Client: The target is the DUF4375 domain-containing protein from Natranaerovirga pectinivora.

Target sequence: MDIHELYLKKFTSSETGFDYVMWAISEVEKGLNNISSFELSSLGREANYFEALELFNVLLIQGFVSIPSQKECHLYNGMKICKSILLNKENLFKKAYELFDVCIELEYDSDLMDWYWISEDIDALKYDMNTSKLDYETIEADIIEKANKFLESYKSIYPN

Starting minibinder: SKYIERYNKLMARFTRVEALLEKARKEGNSEDVKKYIELLTFLIKIIEKNIERAKENIEEEMKQ

In silico complex, binder last:
Amino acid sequence: MDIHELYLKKFTSSETGFDYVMWAISEVEKGLNNISSFELSSLGREANYFEALELFNVLLIQGFVSIPSQKECHLYNGMKICKSILLNKENLFKKAYELFDVCIELEYDSDLMDWYWISEDIDALKYDMNTSKLDYETIEADIIEKANKFLESYKSIYPN
Amino acid sequence: SKYIERYNKLMARFTRVEALLEKARKEGNSEDVKKYIELLTFLIKIIEKNIERAKENIEEEMKQ
């Protein structure tokens, strides 16, 4: 689990003890060499939440964790969704709505407004309000195009 | 009905953008004020279109 994914859950108080374990496993695999990280990574799926959080806080206080902003977490999530769109081209309308959720969370940021307009196109088709004769194939092509655009815009910031 | 569902969805969007407009006004962010006014104007048009489609659907059902 990446730190952006962990903190997205943490900002909404939805993270579990196992979320911290998965984060620690990932960081140890990347070379984090700290006794608290080894202990945290070893707690398993049934990790006690408060025990896991205590170990995580030790790592935070010691400077092994950089806390991402809410904006950084939402952009990372947006990039992850766009990578998924390009990887298998499945559930494109669902993924477009998820990217619209990112747009909403970033307060309709101008760089994300493409996802608002795409969501309106999907809704127009779904609710039989399609006055411009849109079809599924045209909207799906636009989703793929905009996913490429998003990834190119943020690739240098979030290279994973 | 699907029109009631969409109406509720559009009103939730309207309410959220309205709150963002008030925040932008208090902060003196004139670019965001302009953006949110344009978005609210567009949402009003879409809400009106949804109501008209609902009326047309009821009228068509009444002819049967």
């Amino acid at each position: 689990m990446d730190i952006h994914e962990l903190y997205l859950k943490k900002f909404t108080s939805s993270e579990t003890g196992f979320d911290y374990v998965m984060w620690a496993i990932s960081e140890v695999e990347k070379g984090l060499n700290n006794i608290s990280s080894f202990e945290l990574s070893s707690l398993g799926r049934e990790a006690n939440y408060f025990e896991a959080l205590e170990l995580f806080n030790v790592l935070l206080i010691q400077g092994f964790v950089s806390i991402p902003s809410q904006k950084e977490c939402h952009l990372y999530n947006g990039m992850k969704i766009c990578k998924s769109i390009l990887l298998n081209k499945e559930n494109l309308f669902k993924k477009a709505y998820e990217l619209f959720d990112v747009c909403i969370e970033l307060e309709y940021d101008s760089d994300l407004m493409d996802w608002y307009w795409i969501s309106e196109d999907i809704d127009a088709l779904k609710y039989d309000m399609n006055t411009s004769k849109l079809d599924y194939e045209t909207i799906e092509a636009d989703i793929i195009e905009k996913a490429n655009k998003f990834l190119e815009s943020y690739k240098s910031i979030y290279p994973n | 009905s699907k029109y009631i569902e969409r109406y509720n969805k559009l009103m939730a969007r309207f309410t959220r953008v309205e709150a963002l407009l008030e925040k932008a006004r208090k902060e003196g962010n004139s670019e965001d004020v302009k953006k949110y006014i344009e978005l609210l104007t567009f949402l009003i048009k879409i809400i009106e279109k949804n109501i008209e489609r609902a009326k047309e659907n009821i009228e068509e059902e009444m002819k049967q």

Consultant: The structures are computed, so every effect on binding is a prediction rather than a measurement.

Client: Does R13H/F42Y in the binder improve predicted binding, or is it a liability?

Consultant: Neither; it's neutral. On binder helix 1, His13 trades arginine's salt bridges to target Glu120 and Asp123 for a hydrogen bond to Tyr108 and packing against Ile104. On helix 2, Tyr42 keeps phenylalanine's contacts with target Tyr116, Trp117 and Glu120, adding a hydrogen bond to Glu120. Gains and losses may cancel. The starting design remains the reference.

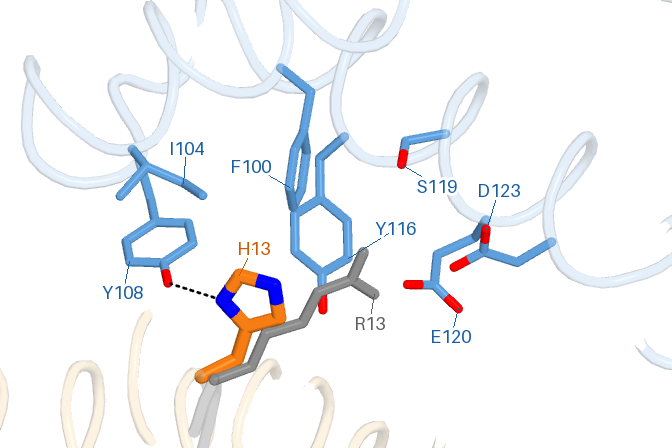
R13H near target Phe100, Tyr108, Glu120 and Asp123, with the old side chain gray, the new one orange and target residues blue. These views use one predicted model apiece and draw its polar contacts as dashes; a bond that most other predictions lack is treated as absent in the text.

Client: Is R13F/L20S predicted to be the better binder?

Consultant: No, predicted far worse, with no reliable binding pose. Phenylalanine cannot form Arg13's salt bridges, and small, polar serine probably loses the packing of Leu20, on helix 1, against target Glu107 and Tyr108.

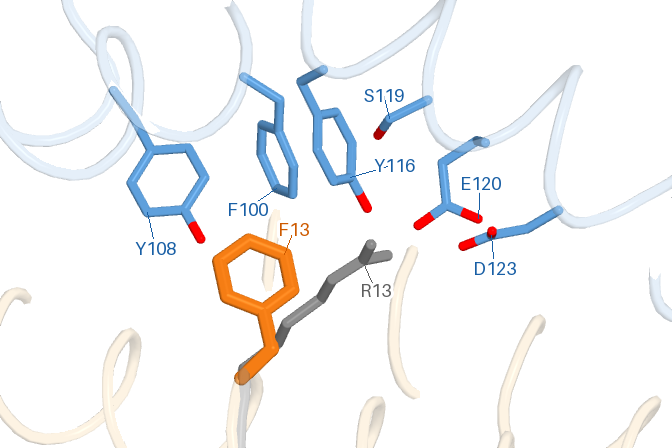
R13F overlaid on the reference pose, near target Phe100, Glu120 and Asp123.

Client: Imagine a binder differing from the reference only by K2R/K23E. How would its affinity compare?

Consultant: Lower predicted affinity, and an uncertain pose. On helix 1, Lys2 rests against target Tyr127, while Lys23 pairs with target Glu107. Arg2 preserves the charge, so I suspect Glu23, which would put acid against acid.

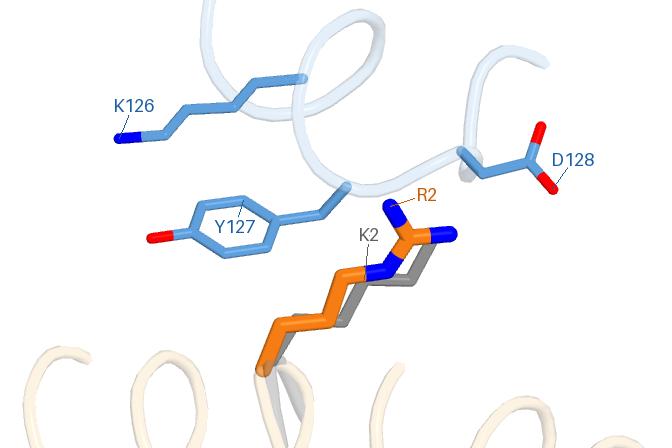
K2R overlaid on the reference pose, near target Tyr127.

Client: Could R6M/L20K weaken the interaction?

Consultant: Yes, the prediction is weaker binding, without a dependable pose. Arg6, on helix 1, bridges target Glu120 and Asp123, which neutral methionine cannot do. Lys20 also puts a charge where leucine supplied nonpolar packing. Either could be responsible.

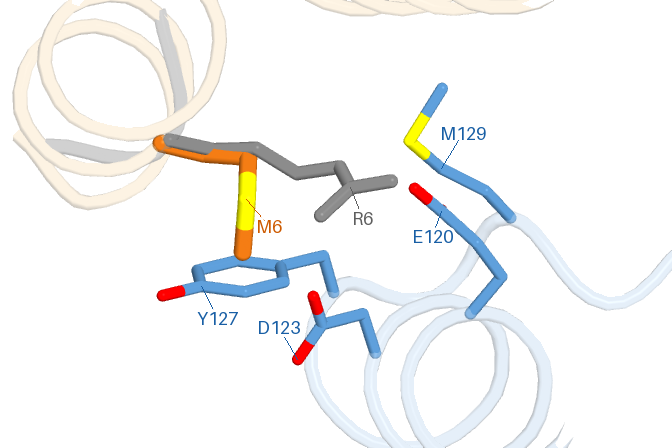
R6M overlaid on the reference pose, near target Glu120 and Asp123.

Client: Does R13Q/K35H reduce affinity?

Consultant: No, predicted affinity rises greatly, and this becomes the reference. His35, on helix 2, keeps lysine's hydrogen bond to the backbone of target Tyr108 and adds packing against Ser110 and Met113. Gln13 gives up the salt bridges and only grazes target Phe100, Tyr108 and Tyr116. The histidine ring may fit more snugly, but the credit belongs to the pair.

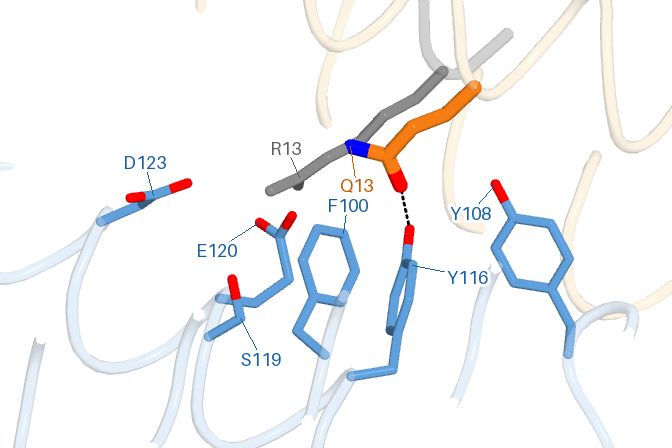
R13Q near target Phe100, Tyr108, Tyr116 and Glu120.

Client: Does R6H/Y36E help, or is it a liability?

Consultant: It's a predicted liability. His6 still touches target Tyr127 and Met129 but loses both salt bridges. On helix 2, Glu36 drops tyrosine's hydrogen bond to the backbone of target Glu107, and neighboring His35 loses its contacts too. New contacts from binder Tyr3 and Leu43 apparently don't compensate.

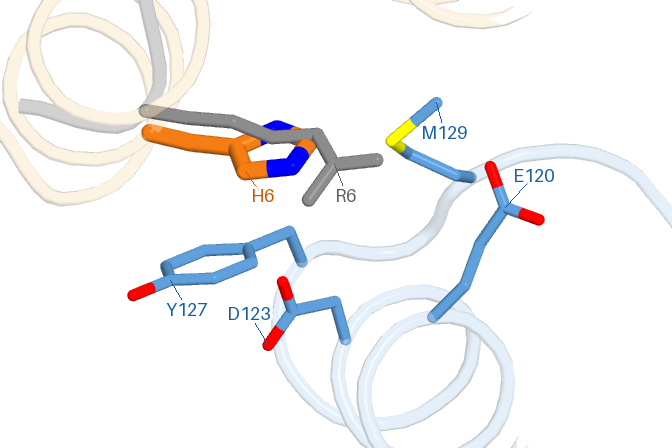
R6H near target Glu120, Asp123, Tyr127 and Met129.

Client: Is H35Q/F42E predicted to bind better?

Consultant: No, far worse, and the placement is unreliable. Both rings go: His35 against target Ser110 and Met113, and Phe42 against Tyr116 and Trp117. Glu42 would also bring a negative charge beside target Glu120, plausibly adding repulsion to lost packing.

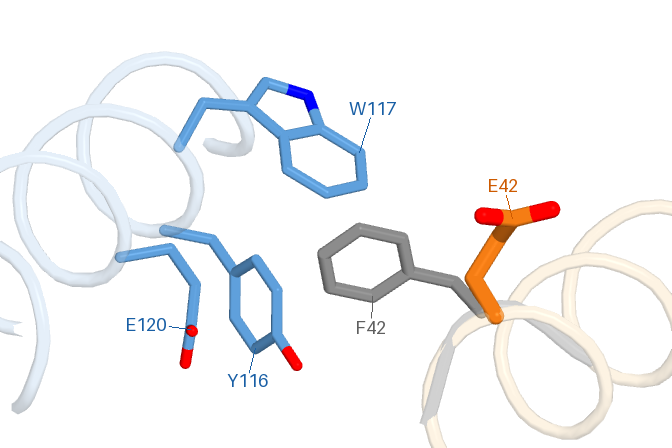
F42E overlaid on the reference pose, near target Tyr116, Trp117 and Glu120.

Client: How would a version carrying H35K/K45P compare?

Consultant: Lower predicted affinity than the reference. Lys35 retains the backbone hydrogen bond to target Tyr108 but not the packing on Ser110 and Met113. Binder position 45 makes no lasting contact either way, yet proline could distort helix 2, so this doesn't isolate histidine's value.

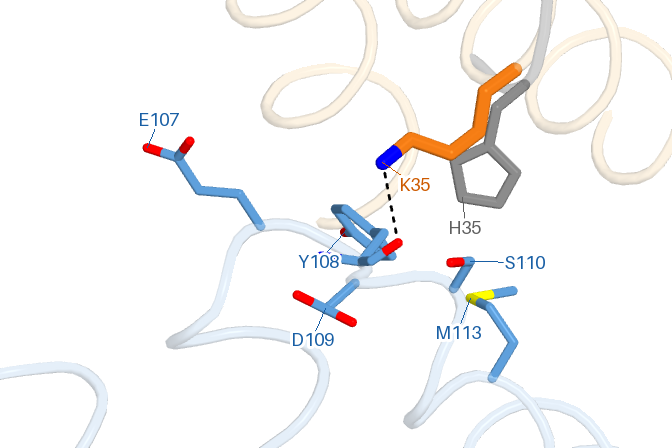
H35K near target Tyr108, Ser110 and Met113.

Client: Could V17T/L20F weaken binding?

Consultant: Yes, it's predicted to weaken it severely, leaving no convincing pose. Val17 and Leu20 sit a turn apart on helix 1, both against target Tyr108. Threonine adds polarity and phenylalanine adds bulk to what may be a close nonpolar fit.

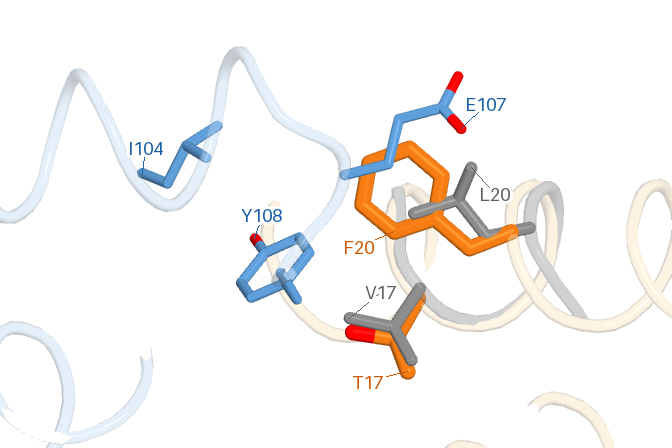
V17T/L20F overlaid on the reference pose, near target Glu107 and Tyr108.

Client: Does R6D/K49R lower affinity?

Consultant: Yes, predicted affinity falls sharply, and no pose is trustworthy. Asp6 would face target Glu120 and Asp123 with like charge. That seems a likelier cause than the conservative replacement of Lys49, which hydrogen-bonds from helix 2 to target Thr131.

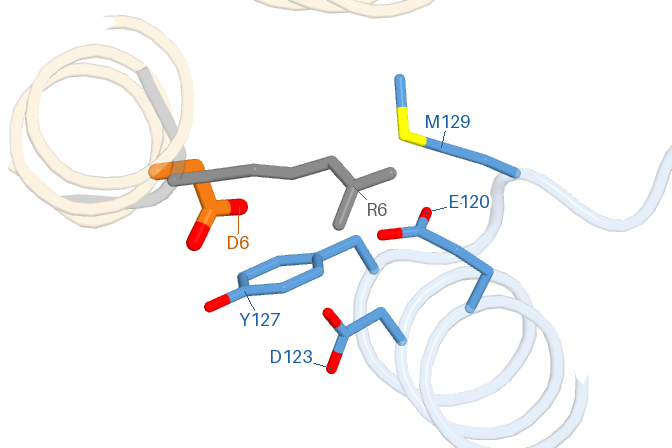
R6D overlaid on the reference pose, near target Glu120 and Asp123.

Client: Is K2M/L20R an improvement or a liability?

Consultant: A major predicted liability, with the binding mode unresolved. Methionine might mimic Lys2's packing on target Tyr127. Arg20 might seem suited to target Glu107, but it replaces leucine's compact nonpolar surface against Tyr108. Every Leu20 replacement so far has fared poorly, though always alongside another mutation.

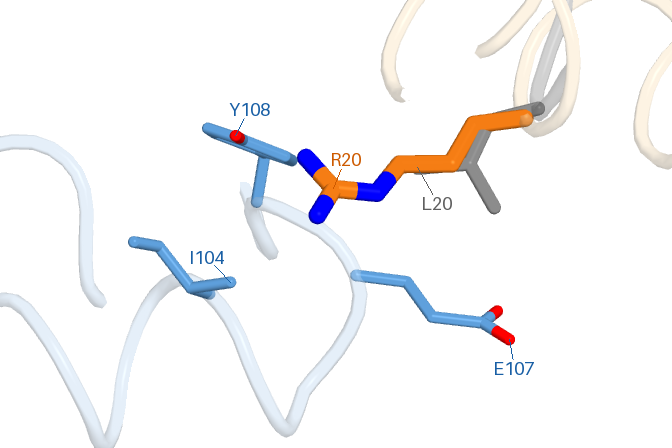
L20R overlaid on the reference pose, near target Glu107 and Tyr108.

Client: Is R6E/L43V predicted to be the better binder?

Consultant: No, predicted far worse, without a credible pose. Leu43, on helix 2, only brushes target Tyr116, though valine could disturb the helix. The clearer suspect is Glu6, another acid where target Glu120 and Asp123 had a positive partner.

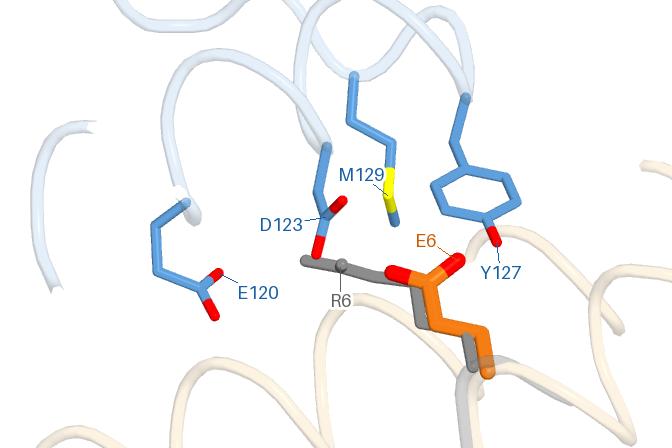
R6E overlaid on the reference pose, near target Glu120 and Asp123.

Client: Imagine changing the reference only by R6K/F42Y. How would affinity compare?

Consultant: Higher predicted affinity, making this the new reference. Lys6 preserves both salt bridges, and Tyr42 keeps its aromatic packing while hydrogen-bonding to target Glu120. Elsewhere, binder Lys9 gains packing on target Tyr127, and binder Arg53 a salt bridge to Asp128. Keeping the existing chemistry while adding a hydroxyl may help, although F42Y brought no net gain alongside R13H.

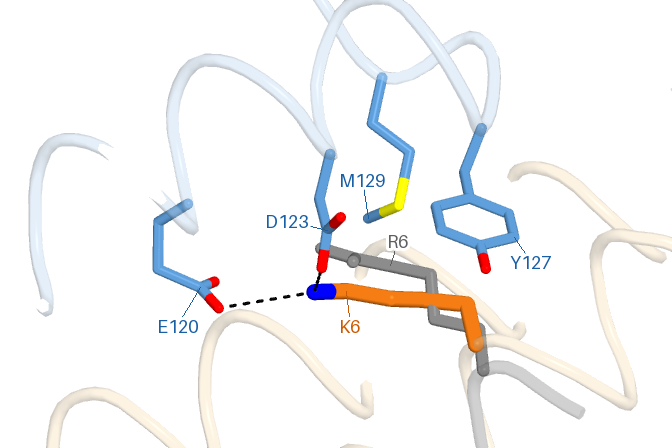
R6K near target Glu120, Asp123 and Tyr127.

Client: Could K2F/E5D weaken the interaction?

Consultant: Yes, it likely does in the model. Phe2 still lies against target Tyr127, but Asp5, on helix 1, seems too short to keep glutamate's hydrogen bond and packing there. Binder Lys6 and Lys9 also lose Tyr127, and Lys9 loses its salt bridge to target Asp123.

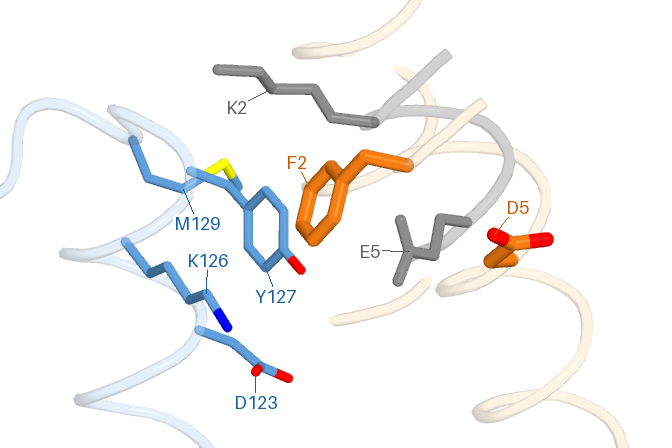
K2F/E5D near target Asp123 and Tyr127.

Client: Does K23R/E38A reduce affinity?

Consultant: No, predicted affinity seems steady, so the reference stays. Arg23 maintains the salt bridge to target Glu107, suggesting either positive side chain serves. Position 38, on helix 2, has no persistent target contact before or after.

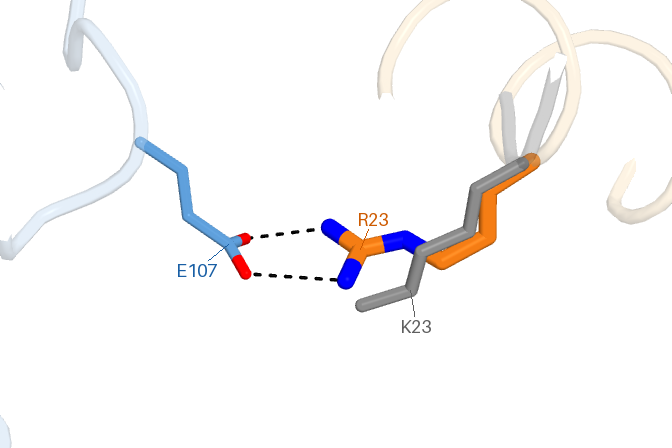
K23R near target Glu107.

Client: Does R16A/K49Q improve binding or harm it?

Consultant: Neither; it's predicted neutral and isn't kept. Ala16, on helix 1, gives up arginine's packing on target Ile104 and Tyr108. Gln49 loses the hydrogen bond to target Thr131 and only skims Met129. These contacts appear dispensable.

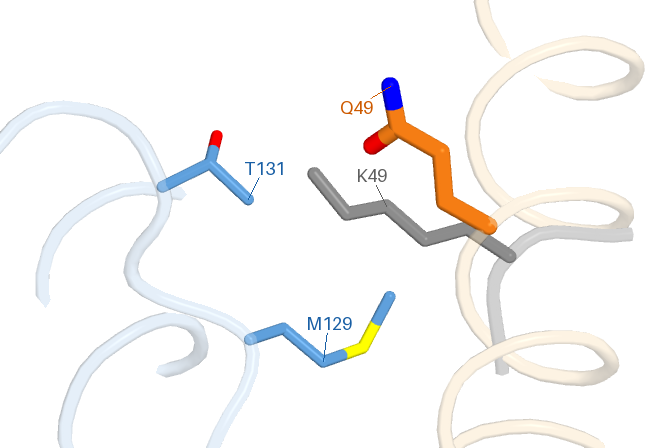
K49Q near target Met129 and Thr131.

Client: Is K6M/R16W predicted to bind better?

Consultant: No, far worse, with no well-defined pose. Methionine again removes the positive charge facing target Glu120 and Asp123. Tryptophan could also crowd target Ile104 and Tyr108: a position that tolerates trimming needn't tolerate bulk.

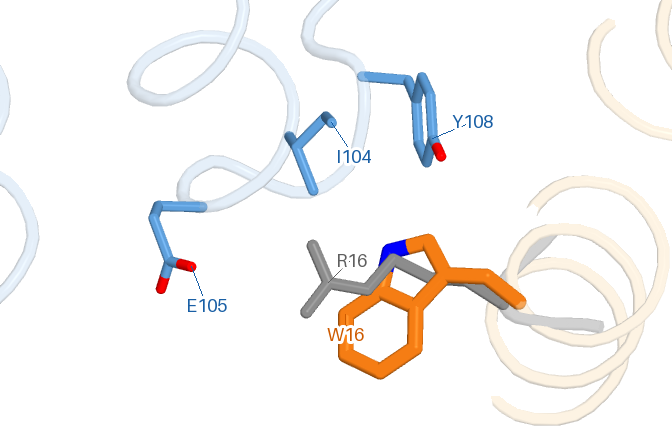
R16W overlaid on the reference pose, near target Ile104 and Tyr108.

Client: How would affinity compare with R16N/R53E?

Consultant: Predicted far lower than the reference. Asn16 makes only faint contact with target Ile104 and Tyr108, but alanine was tolerated there, so suspicion falls on helix 2's Glu53. It touches target Met129 while losing arginine's salt bridge and backbone hydrogen bond to Asp128.

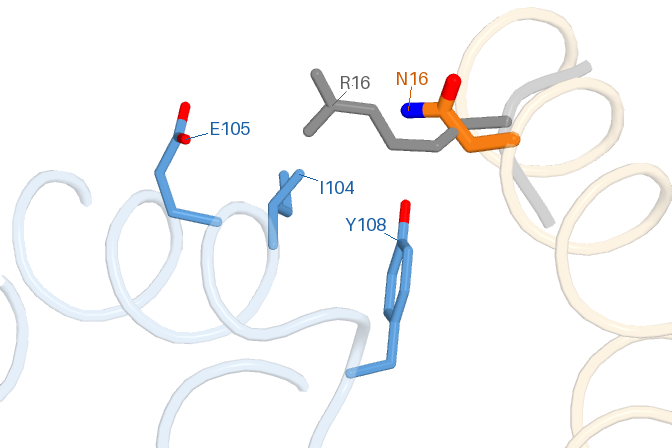
R16N near target Ile104 and Tyr108.

Client: Could Q13E/R53K weaken the interaction?

Consultant: Yes, it's predicted to weaken it greatly, and the binder shifts. Glu13 retains the hydrogen bond glutamine makes to target Tyr116 in the current reference, but places negative charge near Glu120, which loses its bond to binder Tyr42. Lys53, though positive, loses hold of target Asp128. Both repulsion and the missing arginine could contribute.

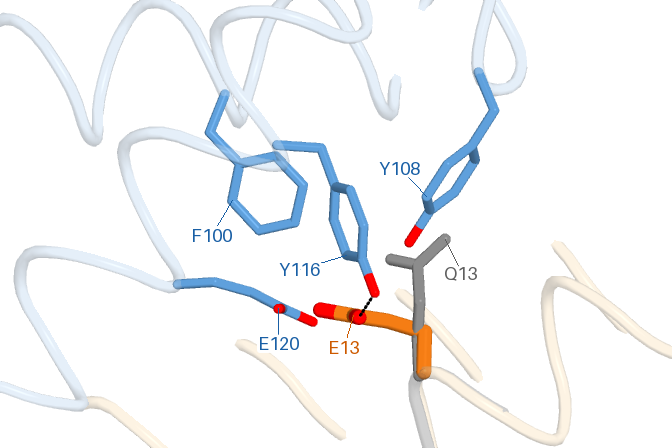
Q13E near target Tyr116 and Glu120, with the old binder overlaid on the new pose.

Client: Which design is best overall?

Consultant: The one carrying R6K/R13Q/K35H/F42Y, predicted to bind far better than the start, with a confidently modeled interface.

Final sequence: SKYIEKYNKLMAQFTRVEALLEKARKEGNSEDVKHYIELLTYLIKIIEKNIERAKENIEEEMKQ

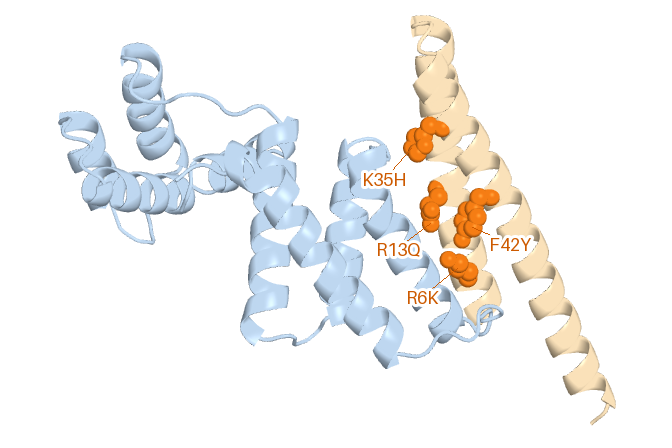
The final complex, with the target pale blue, the binder pale orange and side chains that differ from the start as orange spheres.

Client: What does this target want from a binder?

Consultant: The predictions favor positive side chains facing its acids: lysine or arginine at binder position 6 for target Glu120 and Asp123, either at 23 for Glu107, and arginine at 53 for Asp128. Binder Lys9 supports Asp123, and Glu5 holds Tyr127.

Around target Tyr108, they favor aliphatic packing from binder Val17, Leu20 and Leu39, with His35 and Tyr36 bonding to the target's loop backbone. Position 42 suits an aromatic ring against target Tyr116 and Trp117, with tyrosine also bonding to Glu120, while 13 suits neutral, polar glutamine. Binder positions 16, 38 and 49 look more forgiving.

Since the mutations came in pairs, these preferences are inferences. The predictions argue against acids at binder positions 6, 13, 23, 36, 42 and 53, removing the charge at 6, replacing Leu20, great bulk at 16, and proline within helix 2.